Nanobody variants against the MGS-like domain of carbamoyl phosphate synthase

Target, from the enzyme's large chain in Lactococcus lactis subsp. cremoris: LHMADYGSVLFTVADEDKEETLALAKDFAEIGYSLVATAGTAAFLKENGLYVREVEKLAGGEDEEGTLVEDIRQGRVQAVVNTMGNTRASLTTATDGFRIRQEAISRGIPLFTSLDTVAAILKVMQSRSFTTKNI

Starting nanobody: AVQLQASGGGFVQPGGSLRLSCAASGFTISDYGMGWFRQAPGKEREFVSAIRVRVDYPYYADSVKGRFTISRDNSKNTVYLQMNSLRAEDTATYYCAATSRSRFSSPEAYDYWGQGTQVTVSS

The two are predicted to dock like this:
Amino acid sequence: LHMADYGSVLFTVADEDKEETLALAKDFAEIGYSLVATAGTAAFLKENGLYVREVEKLAGGEDEEGTLVEDIRQGRVQAVVNTMGNTRASLTTATDGFRIRQEAISRGIPLFTSLDTVAAILKVMQSRSFTTKNI
Amino acid sequence: AVQLQASGGGFVQPGGSLRLSCAASGFTISDYGMGWFRQAPGKEREFVSAIRVRVDYPYYADSVKGRFTISRDNSKNTVYLQMNSLRAEDTATYYCAATSRSRFSSPEAYDYWGQGTQVTVSS
Repeated sequence: LHMADYGSVLFTVADEDKEETLALAKDFAEIGYSLVATAGTAAFLKENGLYVREVEKLAGGEDEEGTLVEDIRQGRVQAVVNTMGNTRASLTTATDGFRIRQEAISRGIPLFTSLDTVAAILKVMQSRSFTTKNI
Repeated sequence: AVQLQASGGGFVQPGGSLRLSCAASGFTISDYGMGWFRQAPGKEREFVSAIRVRVDYPYYADSVKGRFTISRDNSKNTVYLQMNSLRAEDTATYYCAATSRSRFSSPEAYDYWGQGTQVTVSS
């Protein structure tokens, strides 16, 4: 019986990071977080069996409600995992990532750009398993 | 020169345990992901376990989760694979490897490989 909703963790990661992100996302889900991801990351996670809410499906027409940016503004996103590859990113991916990073920073939402840091945080959360506070 | 030396293999009965070691030289393991792979005759090299050494975060293939434990010892520049509740299906040559990438289950992502150590699980 799961009574608490810990909120969502947003994933938008480079292709080279998707495999490790999958393992970390499974651990977030096991703790009780909902998973949200941008299109490419969402497709990968869904193909590998995770329930993930895709930004574009929820945004529809990019109105003020239902968008991922609005979720961040309303405090429903507890952390953002955003990595950039060592190669050029598409303009579309870079633009979305920039806006998401900007909003997370302005709201004081943890923004992780390294999977090592995400793994360290998960390890702490897993050892405590009785509180929903994020770092 | 970079070297990875895997050791600790041997013969064991089903249900038994073995501990593999992978000693690294020529680089510091804490800057890497360290992984274990295995290969049975006629089969492809298969992911077993990996550890993001700096933060001590382990990853496991589903087939070994709960039975195998990967660990590190930074002072000895060594990673270990504790293998418990061994089964005949675990029989293989075990290889350790190092990667600086986040693709820990893909052998193609690993830059350095050790020689294998044989594990045989048989009655």

The site is a helical surface of the target. Acidic E16, D17, E19, E20, D27 and D116 accompany nonpolar A23, L24, L115, A119, A120 and L122, along with K123 and Q126. The nanobody meets it through CDR2 and CDR3. Numbering runs sequentially along each chain and follows no antibody scheme.

All structures and changes in binding here come from computation, not experiment. Each step mutates the working design, the best nanobody so far, and is compared with it.

1. What does I29F+P58T do, given that neither I29 in CDR1 nor P58 in CDR2 steadily touches the target? The pair ranks lower. No reliable bound arrangement emerges, and with no direct contact at stake, a change in loop shape is one possible cause.

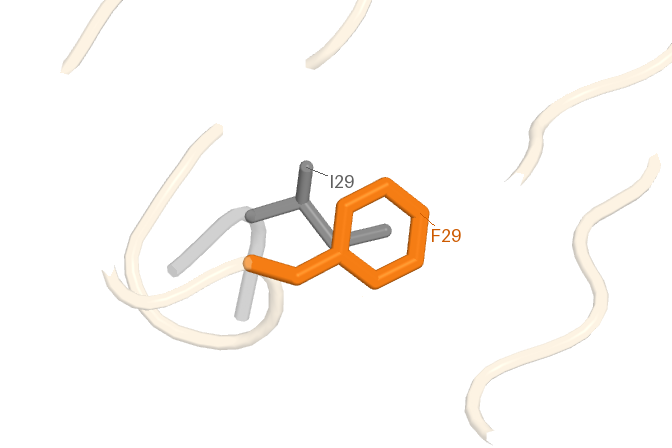
I29F, with no target residue near enough to draw; close-ups show old side chains in gray, new ones in orange and target residues in blue. Dashes in these pictures mark polar contacts in a single prediction; the description keeps to bonds found in a majority of the models.

2. F104 in CDR3 lies against target E19, E20 and A23, and its backbone hydrogen-bonds to E19. How does F104H fare? It ranks far worse, and the nanobody's placement becomes uncertain. Histidine is smaller and more polar, so it probably covers this stretch of helix less well.

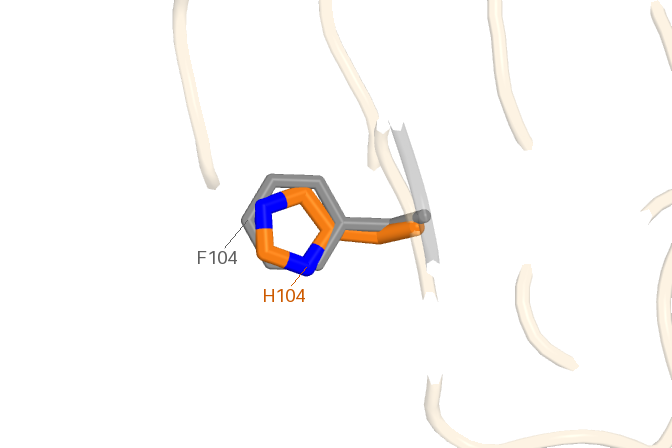
F104H, with the old binder overlaid on the new pose and no target residue within drawing range.

3. What follows from I29F+R54S, which changes the noncontacting I29 and removes the salt bridge from CDR2's R54 to target D116? The ranking is about the same, so the working design stays. Neither new residue makes a steady contact, suggesting that this salt bridge is dispensable, perhaps because the nanobody's R52 also pairs with D116.

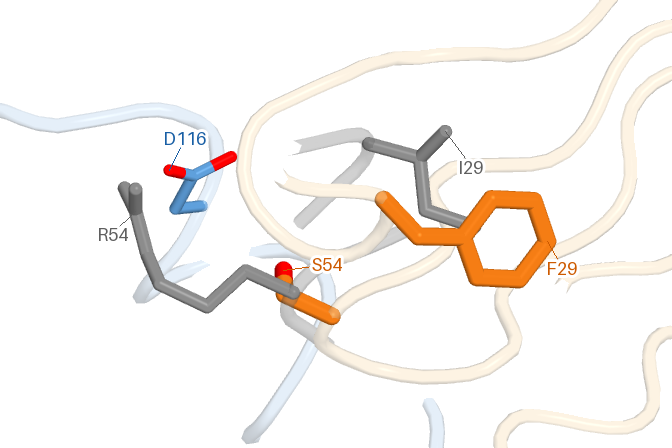
I29F+R54S, shown with target D116.

4. How does P58T do alone, at a position with no lasting target contact? It underperforms in silico and yields no dependable pose, which could account for step 1. Proline restricts the backbone and may hold its neighbors, Y57 and Y59, in position against the target.

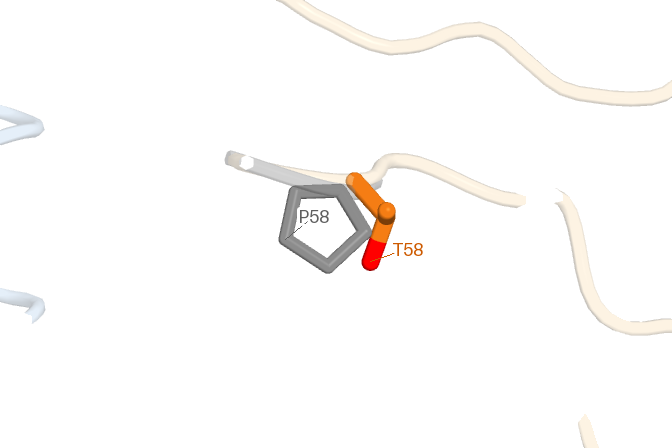
P58T, with no target residue close enough to show.

5. V55 rests on target D116 and A120, D56 forms a salt bridge and a backbone hydrogen bond with target K123, and CDR3's R103 leans on target E16. What comes of V55F+D56G+R103G? This variant ranks far lower and cannot be placed reliably. Added bulk or two flexible glycines could be responsible, but this step cannot separate them.

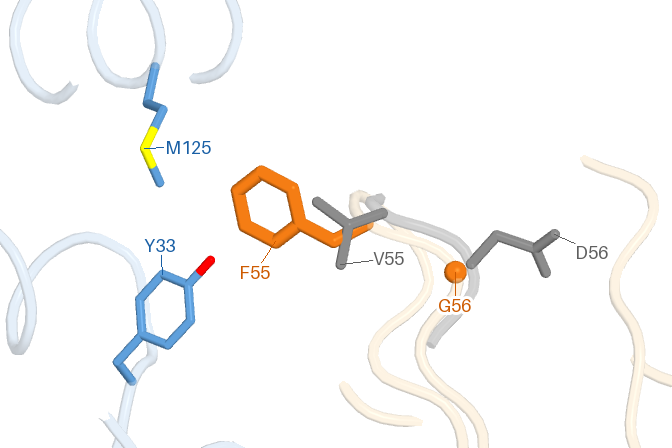
V55F+D56G with target Y33 and M125, the old binder overlaid on the new pose.

6. Neither V53 in CDR2 nor E108 in CDR3 keeps contact with the target. Where does V53P+E108S rank? Far lower, with an uncertain binding mode. Contacts do not explain this, though proline might distort the backbone beside the nanobody's R52.

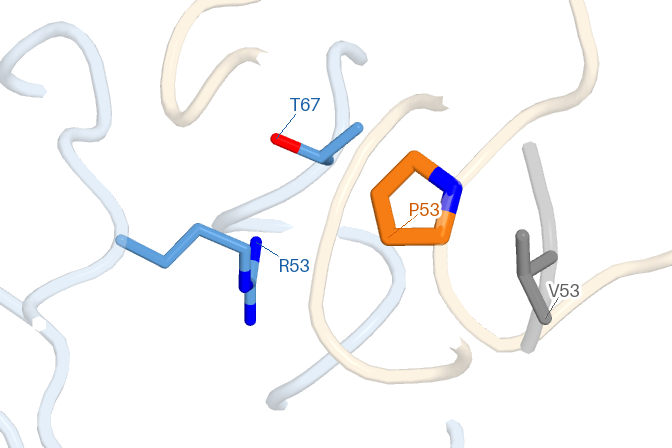
V53P with target R53 and T67, the old binder overlaid on the new pose.

7. S105 in CDR3 hydrogen-bonds to target E19 through both backbone and side chain. What is the effect of S105R? It is expected to reduce affinity, and no clear pose results. Although arginine complements glutamate's charge, it probably cannot reproduce serine's compact hydrogen-bond geometry.

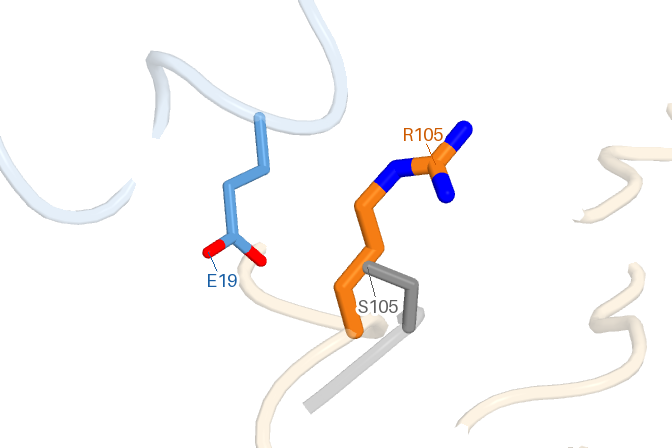
S105R, shown with target E19.

8. What about S100R+S105R, which changes that same partner of E19 along with a CDR3 serine lacking steady target contact? The pair ranks far worse, again without a trustworthy pose. The drop exceeds that for S105R alone, so arginine at 100 may further disturb the loop.

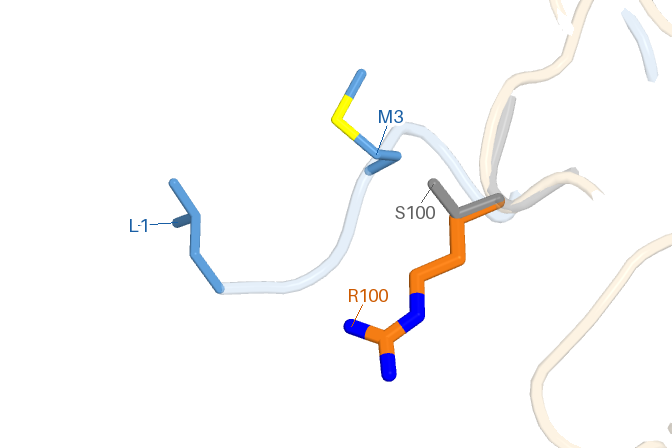
S100R with target L1 and M3, the old binder overlaid on the new pose.

9. How does V55F fare alone, replacing the valine that sits against target D116 and A120? It ranks worse and leaves the pose in doubt. A phenyl ring is probably too large so close to the helix, which may explain part of step 5.

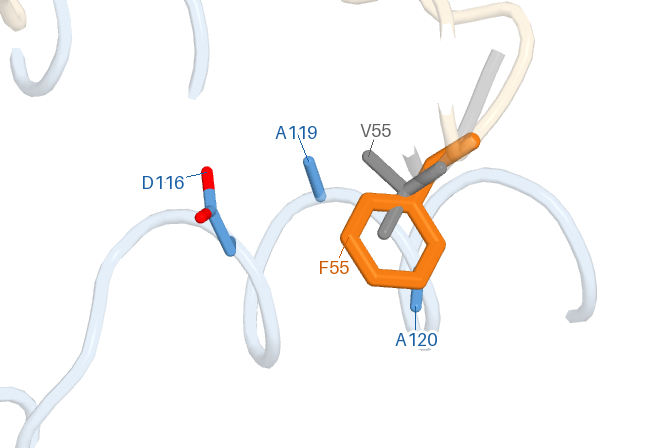
V55F, shown with target D116, A119 and A120.

10. S106 in CDR3 only grazes target E19. What does S106R bring? It ranks slightly higher and enters the working design. Arginine also just brushes E19, while the nanobody's R52 gains packing against target L115. General attraction to the acidic surface may explain the small gain.

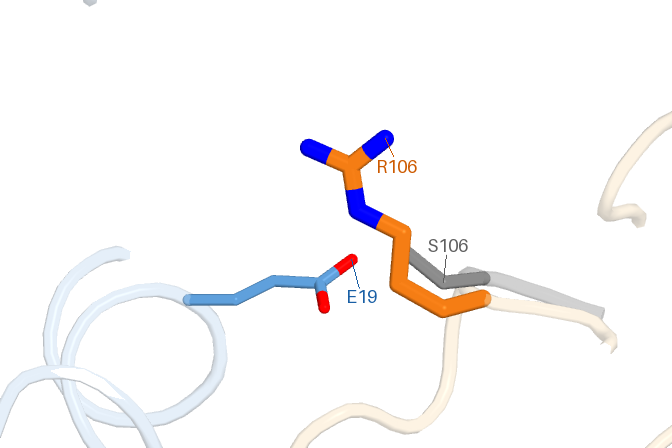
S106R, shown with target E19.

11. S102 in CDR3 sits against target D17 and hydrogen-bonds to D17 and E20, while S105 bonds to target E19. How does S102N+S105Y compare? It underperforms by a wide margin in silico, with no settled placement. Both replacements can form hydrogen bonds, so size is a plausible problem, though either could be at fault.

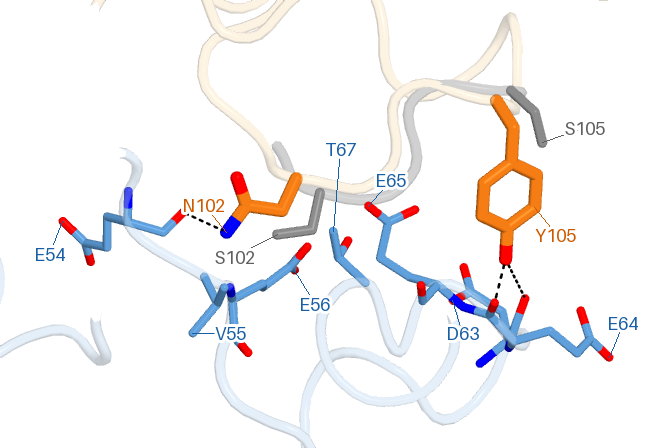
S102N+S105Y with target E54, V55, E56, D63, E64, E65 and T67, the old binder overlaid on the new pose.

12. Y57 in CDR2 nestles against target L24, A119 and L122 and hydrogen-bonds to D27, while S102 engages target D17 and E20. What does Y57W+S102F do? It is expected to reduce affinity sharply, and its contacts cannot be assigned reliably. Each mutation adds bulk and removes a hydrogen-bonding hydroxyl, so either may spoil the fit.

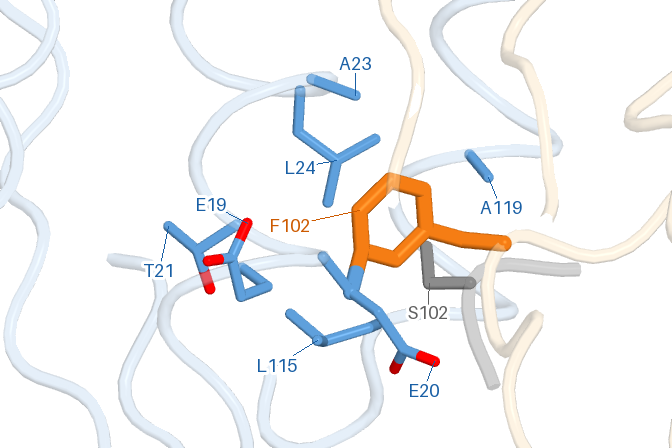
S102F with target residues including E19, E20, A23 and L24, the old binder overlaid on the new pose.

13. D56 holds target K123 by a salt bridge and a backbone hydrogen bond, whereas R101 in CDR3 has no steady target partner. What follows from D56G+R101S? The pair ranks better and is carried forward. G56 keeps the backbone bond, and S101 makes no lasting contact. The nanobody's V55 gains packing against target A119 and a backbone bond to K123, although its R72 now lies near that like-charged lysine. Glycine may let CDR2 settle more closely, but neither mutation is tested alone.

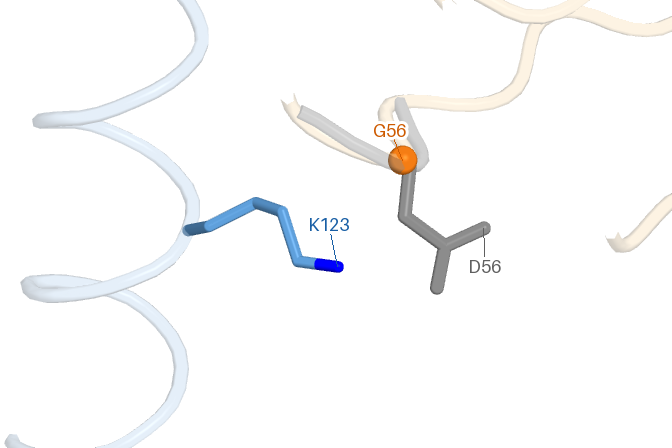
D56G, shown with target K123.

14. I29 has no steady target contact, R54 packs and pairs with target D116, and R106 skims target E19. Where does I29F+R54S+R106S rank? About level, leaving the working design unchanged. F29 remains off the interface, S54 and S106 only brush D116 and E19 respectively, and V55 loses its packing against target A119. Neither arginine appears essential.

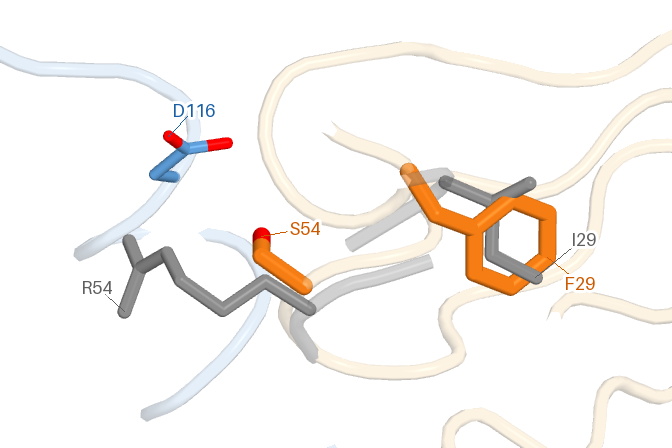
I29F+R54S, shown with target D116.

15. What about G33I+R54S+R106S, which replaces the same arginines near D116 and E19 along with a CDR1 glycine that has no steady contact? It outperforms the working design in silico and replaces it. I33 lightly touches target E20, S54 hydrogen-bonds to target D116, and S106 has no lasting contact. The nanobody's R52 loses its packing against E20 but keeps the salt bridge. Comparison with step 14 points to G33I, although that variant also carries I29F. So slight a contact explains little, and isoleucine may instead brace the neighboring loops.

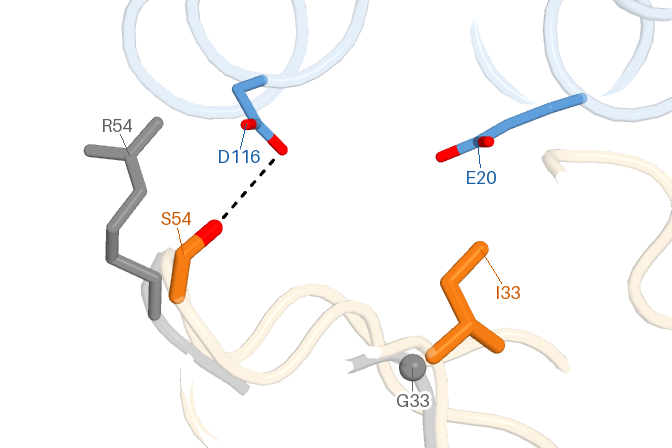
G33I+R54S, shown with target E20 and D116.

16. Y57 now lies against target L24, A119, L122 and K123 and hydrogen-bonds to D27 and Q126, while R103 only skims target E16 and E19. How does Y57W+R103K fare? It ranks far lower, without a credible pose. Y57W is shared with step 12 and is the likelier cause, since tryptophan is larger and lacks the hydroxyl, but it is never isolated.

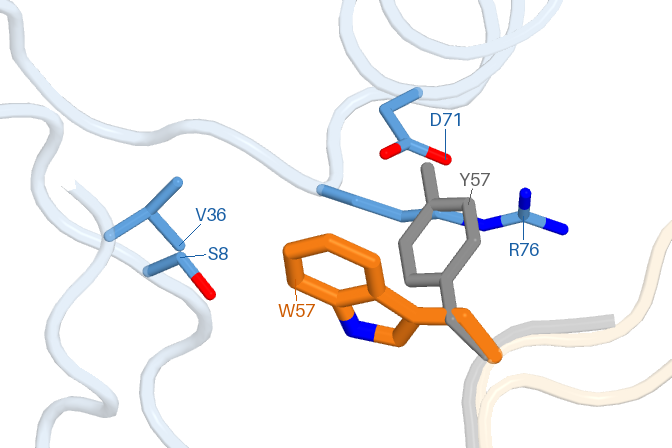
Y57W with target S8, V36, D71 and R76, the old binder overlaid on the new pose.

The best design comes from step 15 and carries G33I+R54S+D56G+R101S, with position 106 back to serine. It ranks far better than the start, and its interface is predicted with confidence.

Its sequence is: AVQLQASGGGFVQPGGSLRLSCAASGFTISDYIMGWFRQAPGKEREFVSAIRVSVGYPYYADSVKGRFTISRDNSKNTVYLQMNSLRAEDTATYYCAATSSSRFSSPEAYDYWGQGTQVTVSS

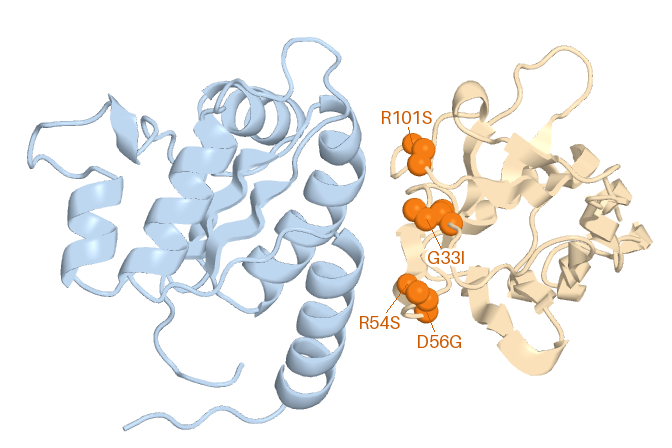
The final complex, with the target pale blue, the nanobody pale orange and side chains that differ from the start as orange spheres.

Against this target, the predictions favor a CDR2 that combines charge pairing with close packing. R52 bridges to target E20 and D116, and a compact V55 fits against target A119, A120 and K123. The backbones of V55 and G56 both bond to K123, while serine suffices at 54. Tyrosines at 57 and 59 cover the nonpolar patch around target L24 and hydrogen-bond to nearby polar residues.

In CDR3, they favor small hydroxyl side chains at 102 and 105, facing target D17 and E19, with phenylalanine at 104 against E19 and E20. Supporting positions seem to matter too, with proline preferred at 58 and probably isoleucine at 33. The predictions argue against phenylalanine at 55, histidine at 104 and arginine at 105. Less certainly, because the evidence comes from combined mutations, they also discourage tryptophan at 57, larger residues at 100 or 102, and V53P+E108S.